Scientist: A tryptophan sits on a helix of our target, the coenzyme PQQ synthesis protein D (PqqD) from Synechococcales, with a nanobody loop modelled against it. Here are the sequences, each numbered sequentially rather than by an antibody scheme.

Target: MSFQRLMTSSTKRFKQHHHAVCTELDGEVALFQSKTCDYLVLNETGSAIWKVLKAQPTLPEICKHLQDEYEVAPDECKLSVEAWLEAALEKNVIVVVDD

Starting nanobody: EVKLVESGGGLVQPGGSLRLSCAASGSIPNMKAVGWYRQTPGKQRDLVADIFAFDMLYYGDSVKGRFTISRDNTKNTVYLQMNSLKPEDTAVYYCYGRSRSGEKYWGQGTQVTVSS

In silico complex, binder last:
């Protein structure tokens, strides 16, 4: 099984990184990674993903949440959420849940 | 194939503003990431700002609060609005894109010089 297939497995869960300090202004989430001092701004959809991470969801659970709030094709939602998670992991604002 | 062309660089006094533009020959909405790097002589390129999926915006610490990245998908263009410029912002600024397949694209660069 390739590493990429493992990363797209429906069993992986994601959570917010404890060094990512969160601030919300006018419905948009801003993140400050306290170790790297990097700054991220999330739009409405990205903020929704961020907030649902408190429940430590899987990728399918994130997609279901977004599809319930938006009329998006399941495949396009999955691709966009995967890209969002990959970027968030790269910027050290989320982590994969152990176990 | 995607080609990226920067414009808007130049000479500006400290405290001034510049707006960089990056025109793309390919569709920017299909890119995994688009943004700006800068490079001073003898140093590696530093990431300035990126746009990711769902318009997640990233800013480096040194430009936070002063620079704004945006895009206009109808014009296939990425912008960097640079305000409150400092001499430390002097660099060659490169437009950058990464496709969903992982291919990297770079513009030729535009010089920004902040000097009194």
């Amino acid at each position: 099984m390739s590493f990429q297939r493992l990363m797209t497995s429906s069993t992986k869960r994601f959570k917010q990184h404890h060094h990512a300090v969160c601030t919300e202004l006018d419905g948009e989430v801003a993140l400050f990674q306290s170790k790297t001092c990097d700054y991220l701004v999330l739009n409405e959809t990205g903020s929704a993903i961020w907030k649902v991470l408190k429940a430590q969801p899987t990728l399918p659970e994130i997609c279901k949440h977004l599809q319930d709030e938006y009329e998006v094709a399941p495949d396009e939602c999955k691709l966009s959420v995967e890209a969002w998670l990959e970027a968030a992991l790269e910027k050290n604002v989320i982590v994969v849940v152990d176990d | 194939e995607v080609k990226l062309v920067e414009s808007g660089g130049g000479l500006v006094q400290p405290g001034g503003s510049l707006r960089l533009s990056c025109a793309a020959s390919g569709s920017i909405p299909n890119m995994k990431a688009v943004g700006w790097y800068r490079q001073t002589p003898g140093k590696q390129r530093d990431l300035v700002a990126d746009i990711f999926a769902f318009d997640m915006l990233y800013y480096g610490d040194s430009v936070k609060g002063r620079f704004t990245i945006s895009r206009d998908n109808t014009k296939n263009t990425v912008y960097l609005q640079m305000n409150s410029l400092k001499p430390e912002d002097t660099a060659v600024y490169y437009c950058y894109g990464r496709s969903r397949s992982g291919e990297k694209y770079w513009g030729q660069g535009t010089q920004v010089t902040v000097s009194s």

What surrounds that tryptophan?

Colleague: It is the target's Trp84, flanked by helical residues such as Ile49, Val81 and Ala87, with a strand running through Tyr39 and Val41 nearby. The binder's CDR2 covers both surfaces. Every structure and binding effect here is computed, not measured. Each step modifies the incumbent, the best design so far.

Scientist: Start with P29S+Y58F+R98K. The binder's Pro29 in CDR1 has no steady contact, Tyr58 in CDR2 hydrogen-bonds to the target's Asp38 and touches Lys91, and Arg98 in CDR3 pairs with its Glu90. Does this make a weaker binder?

Colleague: No, a stronger one is predicted, and it becomes the incumbent. Phe58 gives up the hydrogen bond but adds the target's Leu40 to its contacts, while Ser29 and Lys98 hold nothing steadily. Greasier packing may help, though no replacement can take sole credit.

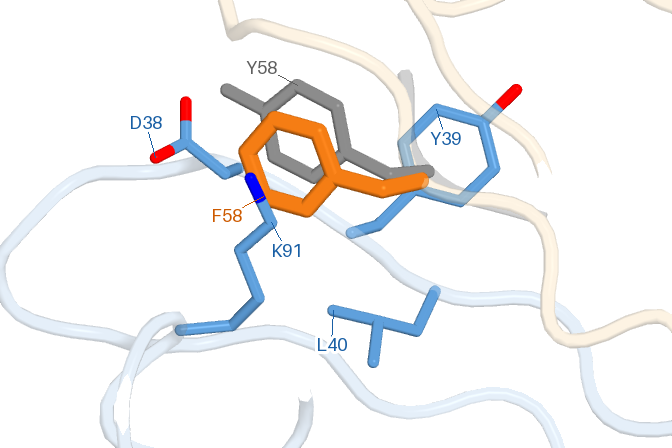
Y58F beside the target's Asp38, Leu40 and Lys91, with the old side chain gray, the new orange and target residues blue. Dashes in these pictures mark polar contacts in a single prediction; a bond that most other predictions lack is treated as absent in the text.

Scientist: Phe52 in CDR2 rests on the target's Ala87 and Lys91. Is binding diminished in the F52D variant?

Colleague: Yes, greatly, by prediction, and no reliable pose emerges. A carboxylate may be costly to bury beside that helix, which also carries acidic residues.

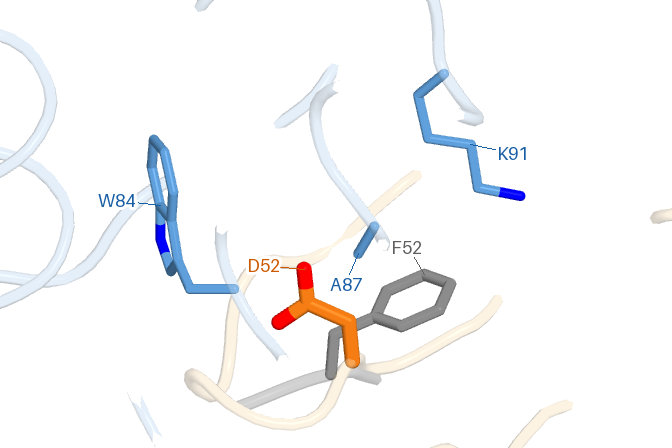
F52D overlaid on the incumbent's pose, near the target's Trp84, Ala87 and Lys91.

Scientist: Tyr59 in CDR2 makes a backbone hydrogen bond with the target's Tyr39. After Y59F, does binding go down?

Colleague: Yes, the predicted fall is large. Phe59 keeps that bond and packs against the target's Tyr39 and Val41. The binder's Asp55 gains contact with Asn43, while its Asp61 leaves Cys37. These small shifts don't explain why losing a hydroxyl costs so much.

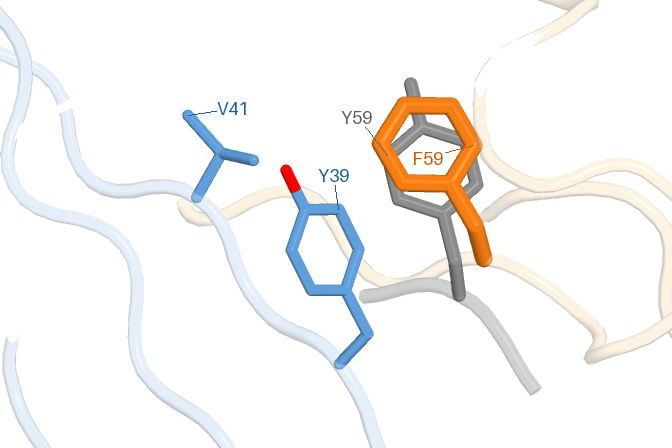
Y59F with the target's Tyr39 and Val41.

Scientist: Phe58 lies against the target's Asp38, Leu40 and Lys91. So if I introduce F58L, does binding drop?

Colleague: Yes, it is expected to drop sharply. Leucine reaches the same three residues, so perhaps a flat ring fills that space better than a branched chain.

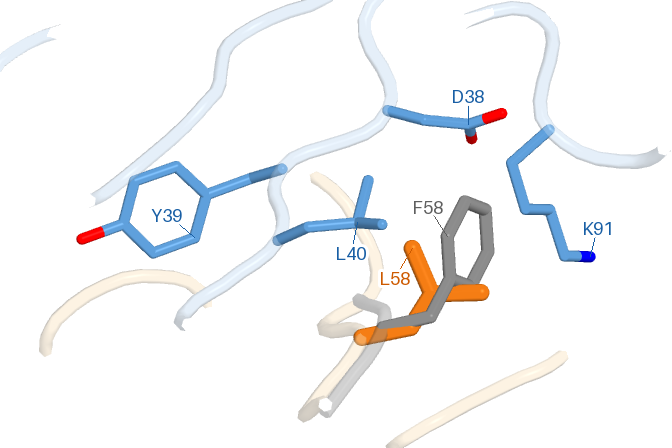
F58L beside the target's Asp38, Leu40 and Lys91.

Scientist: Take D50Y+F52H+Y59S, all in CDR2. Asp50 forms a salt bridge with the target's Lys91, Phe52 touches Ala87 and Lys91, and Tyr59 bonds to Tyr39. Is this a weaker binder?

Colleague: Yes, far weaker in prediction, with no dependable pose. Removing the charge partner of Lys91 could contribute, but the three effects can't be separated.

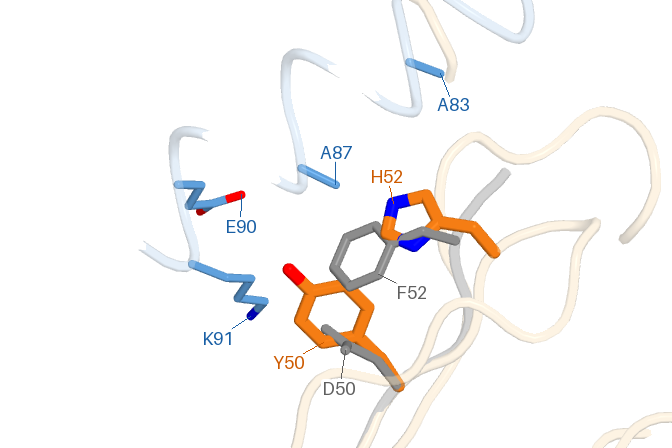
F52H and D50Y overlaid on the incumbent's pose, near the target's Ala87, Glu90 and Lys91.

Scientist: Tyr59's bond to the target's Tyr39 uses only backbone. Is binding diminished with Y59K?

Colleague: Yes, predicted binding is much diminished, and the placement becomes uncertain. Since phenylalanine also fares badly, the whole tyrosine may help position this stretch of backbone.

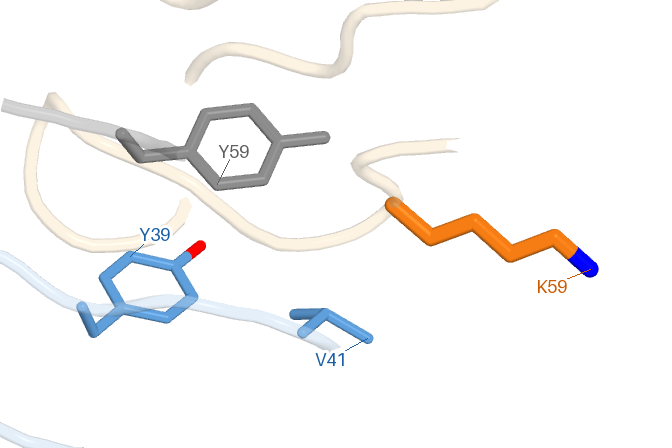
Y59K overlaid on the incumbent's pose, by the target's Tyr39 and Val41.

Scientist: In CDR3, Arg100 only grazes the target's Leu79, and Ser101 has no lasting contact. After R100Y+S101N, does binding go down?

Colleague: No, the prediction goes up, and this becomes the incumbent. Tyr100 settles on the target's Leu79 and Ala83, while Asn101 stays free. A ring plausibly suits that nonpolar patch better than a charge, although the replacements arrive together.

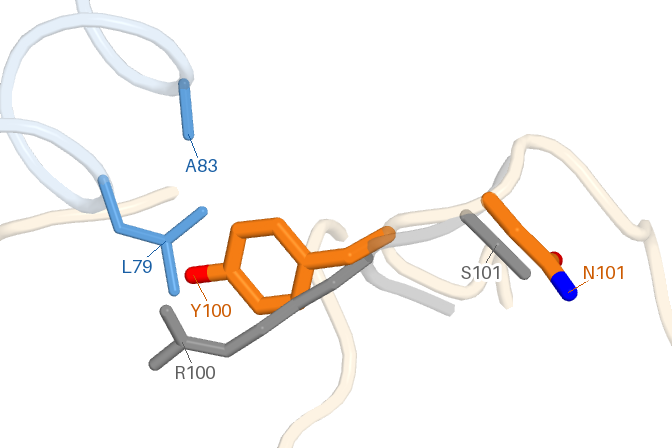
R100Y and S101N with the target's Leu79 and Ala83.

Scientist: Met56 in CDR2 nestles among the target's Leu40, Leu42, Trp84, Ala87 and Ala88. If I introduce M56W, does binding drop?

Colleague: Yes, steeply in the prediction, which finds no convincing pose. A pocket that accommodates flexible methionine probably lacks room for a rigid double ring.

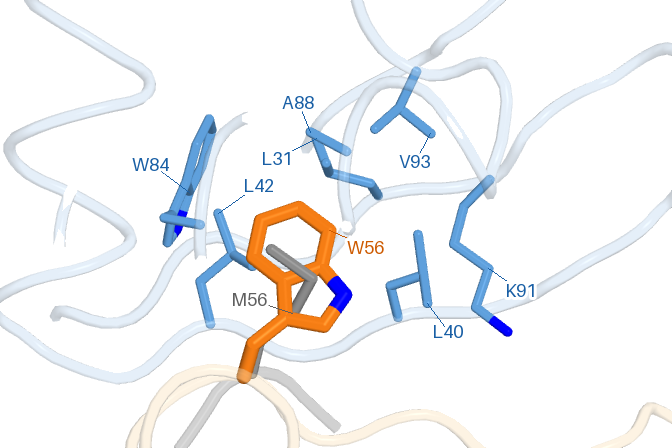
M56W among the target's Leu40, Leu42, Trp84 and Ala88.

Scientist: Asp55 in CDR2 touches the target's Asn43, and Phe58 covers Asp38, Leu40 and Lys91. Does D55T+F58R weaken the binder?

Colleague: Yes, it is predicted to be much weaker. The pose shifts: Thr55 bonds to the backbone of the target's Asn43 and meets Thr45, Gly46 and Trp84, but Arg58 holds nothing steadily. The binder's Phe52, Ala53 and Phe54 each lose a contact, so the gains seem to come at the expense of established packing.

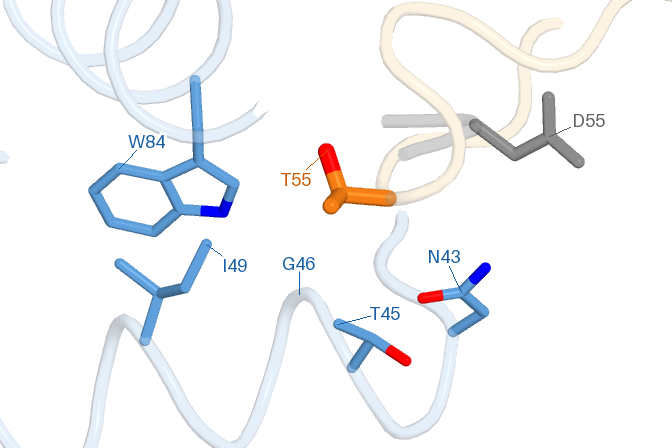
D55T near the target's Asn43, Thr45, Gly46 and Trp84.

Scientist: Ala53 in CDR2 sits against the target's Ser80, Ala83 and Trp84, and Met56 occupies its pocket. Is binding diminished in A53V+M56W?

Colleague: Yes, severely, according to the prediction, and no pose is trustworthy. Tryptophan at 56 does that alone, so we learn little about valine.

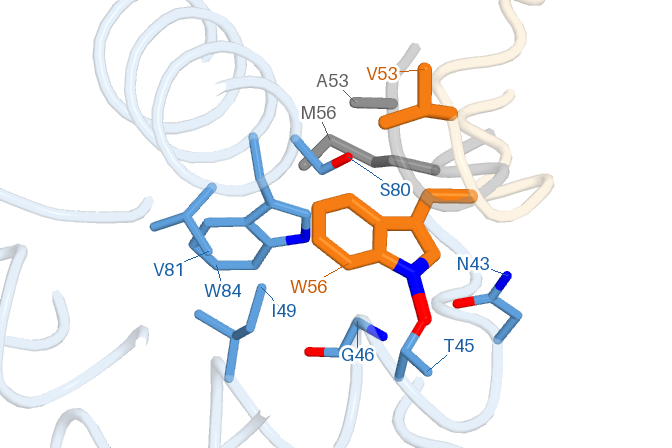
M56W and A53V with target residues including Ser80, Val81 and Trp84.

Scientist: Phe52 contacts the target's Ala87 and Lys91, and Tyr100 its Leu79 and Ala83. After F52L+Y100Q, does binding go down?

Colleague: No, it stays about level in the prediction, and the incumbent remains. Leu52 keeps both contacts, Gln100 has no steady partner, and the binder's Ala53 and Phe54 lose some packing. Either neither ring is essential, or a gain offsets a loss.

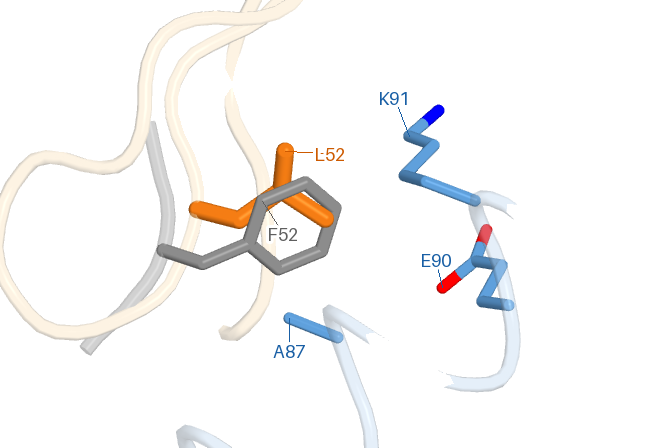
F52L beside the target's Ala87, Glu90 and Lys91.

Scientist: If I introduce A53G, removing the methyl against the target's Ser80, Ala83 and Trp84, does binding drop?

Colleague: Yes, a drop is predicted. Glycine merely brushes those three, suggesting that the methyl fills a small, useful space against the helix.

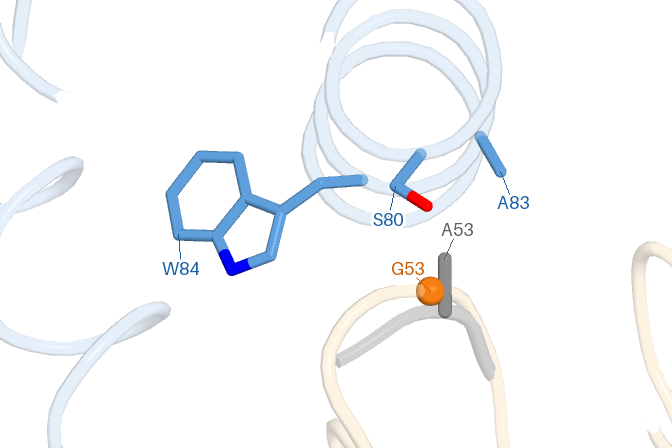
A53G facing the target's Ser80, Ala83 and Trp84.

Scientist: Leu57 in CDR2 both packs against the target's Val41 and shares a backbone hydrogen bond with it. Does L57I make a weaker binder?

Colleague: Yes, weaker as modelled. The bond survives but the packing goes, perhaps because isoleucine branches nearer the backbone and presents a different shape.

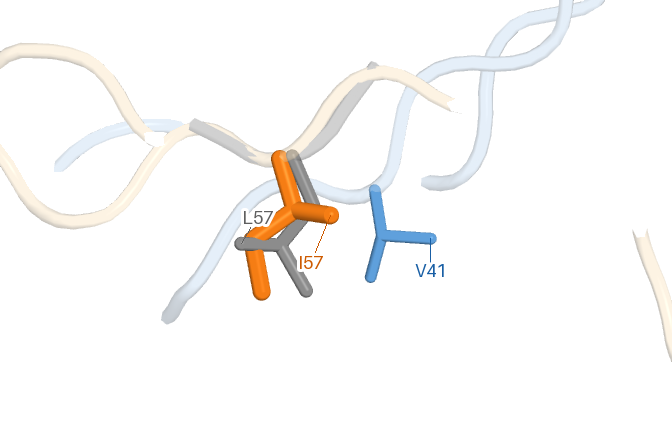
L57I next to the target's Val41.

Scientist: Asp55 meets the target's Asn43, and Phe58 its Asp38, Leu40 and Lys91. Is binding diminished in D55S+F58Y?

Colleague: Yes, the computed loss is large, with no reliable pose. The starting design accommodates Tyr58, which casts suspicion on Ser55 without isolating it.

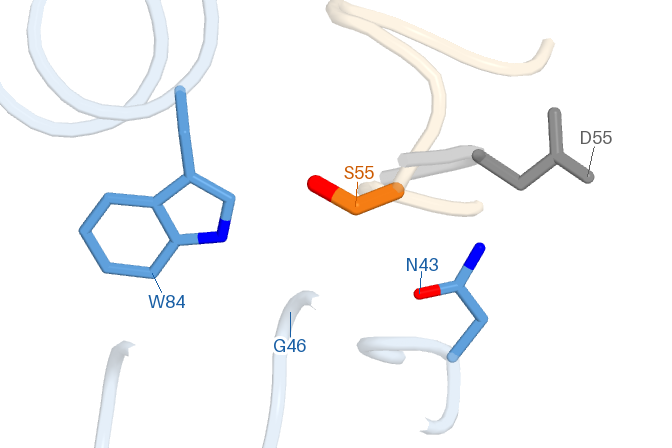
D55S near the target's Asn43, Gly46 and Trp84.

Scientist: F52G removes the side chain lying on the target's Ala87 and Lys91. Does binding go down?

Colleague: No, it is predicted to rise greatly, and this is the new incumbent. Gly52 has no steady contact, so contacts don't explain the gain. Glycine may relieve crowding or let the loop bend more comfortably, without bringing in aspartate's charge.

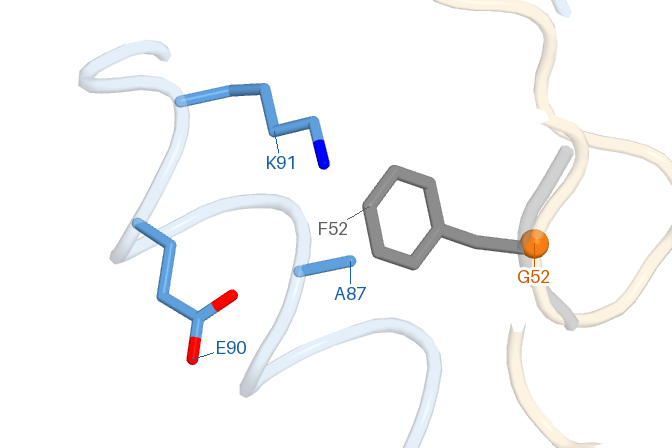
F52G beside the target's Ala87, Glu90 and Lys91.

Scientist: Phe54 in CDR2 bonds through its backbone to the target's Asn43 and sits among Thr45, Ile49, Leu66, Ser80, Val81 and Trp84. Phe58 covers Asp38, Leu40 and Lys91. If I introduce F54S+F58Y, does binding drop?

Colleague: Yes, heavily, by prediction. Ser54 keeps the backbone bond but none of the packing, and the binder's Lys32 and Tyr100 each lose a helix contact. Tyr58 keeps its neighbours and hydrogen-bonds to the target's Asp38. The emptied hydrophobic pocket is the likelier cause, though not isolated.

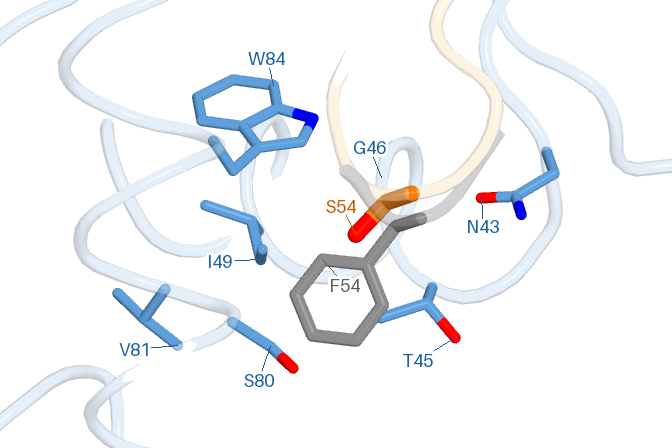
F54S among the target's Asn43, Ile49, Val81 and Trp84.

Scientist: With Phe58 on the target's Asp38, Leu40 and Lys91, and Tyr100 on its Leu79 and Ala83, does F58E+Y100F make a weaker binder?

Colleague: Yes, a far weaker one is expected. Glu58 forms a salt bridge with the target's Lys91, but the binder's Asp50 loses its own, so the acids may compete. Phe100 retains only Leu79, while the binder's Met56 loses Ala88 and its Asp61 loses a backbone bond to Asp38. Neither replacement can be blamed alone.

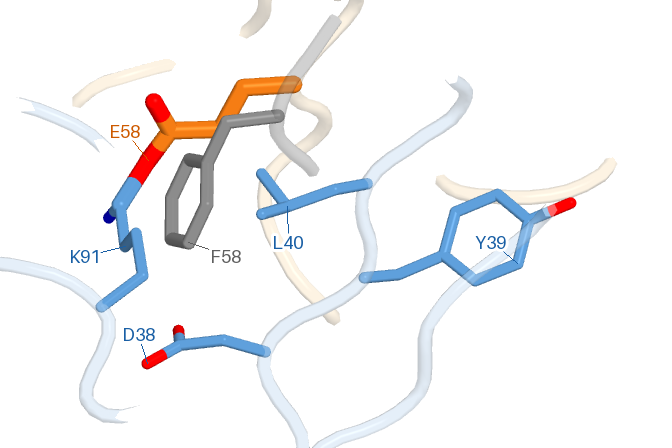
F58E beside the target's Asp38, Leu40 and Lys91.

Scientist: In this incumbent, Asp55 hardly reaches the target's Val41 and Asn43. Is binding diminished with D55Y?

Colleague: Yes, greatly in the prediction, even though Tyr55 packs against Asn43. The contacts give no explanation; aspartate may support the loop's turn, which would fit the results with threonine and serine too.

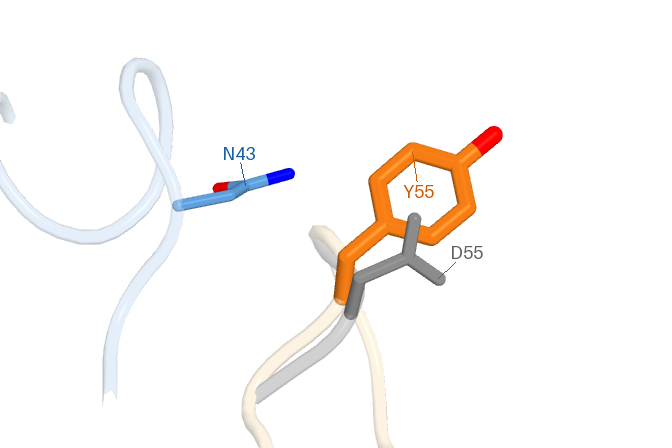
D55Y next to the target's Asn43.

Scientist: Which design comes out best overall?

Colleague: The one carrying P29S+F52G+Y58F+R98K+R100Y+S101N. Its predicted binding is far better than the starting design's, and its modelled interface is confident.

Final nanobody: EVKLVESGGGLVQPGGSLRLSCAASGSISNMKAVGWYRQTPGKQRDLVADIGAFDMLFYGDSVKGRFTISRDNTKNTVYLQMNSLKPEDTAVYYCYGKSYNGEKYWGQGTQVTVSS

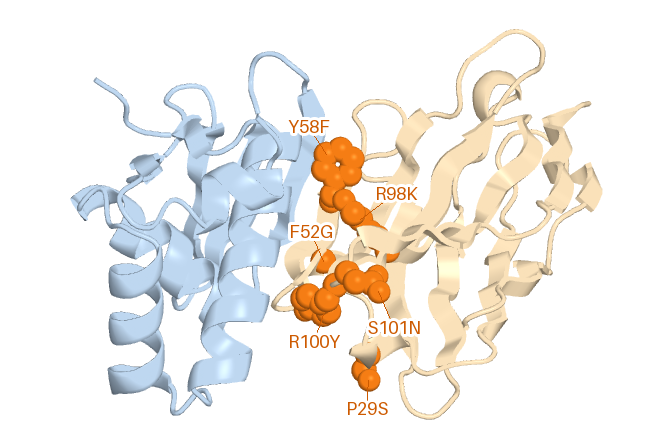
The final complex, target pale blue and binder pale orange, with side chains that differ from the start as orange spheres.

Scientist: So what does this target want from a binder?

Colleague: The predictions favor a closely fitted CDR2. Around the target's Trp84, that means a buried aromatic at binder position 54, a flexible hydrophobic chain like methionine at 56 and alanine's methyl at 53. Along the target's strand, they favor Leu57 and Tyr59 with their backbone bonds, and Phe58 over Leu40. Position 52 does best as glycine, and 55 as aspartate.

At the edges, the best model pairs the binder's Asp50 with the target's Lys91, and its Lys32 and Lys98 with Glu86. Tyr100 covers the target's Leu79 and Ala83, though it may be dispensable.

The predictions disfavor an acid at 52, extra bulk at 55 or 56 and even conservative swaps at 57 to 59. Shrinking 54 or putting a charge at 58 also looks risky, though both appear only alongside other replacements.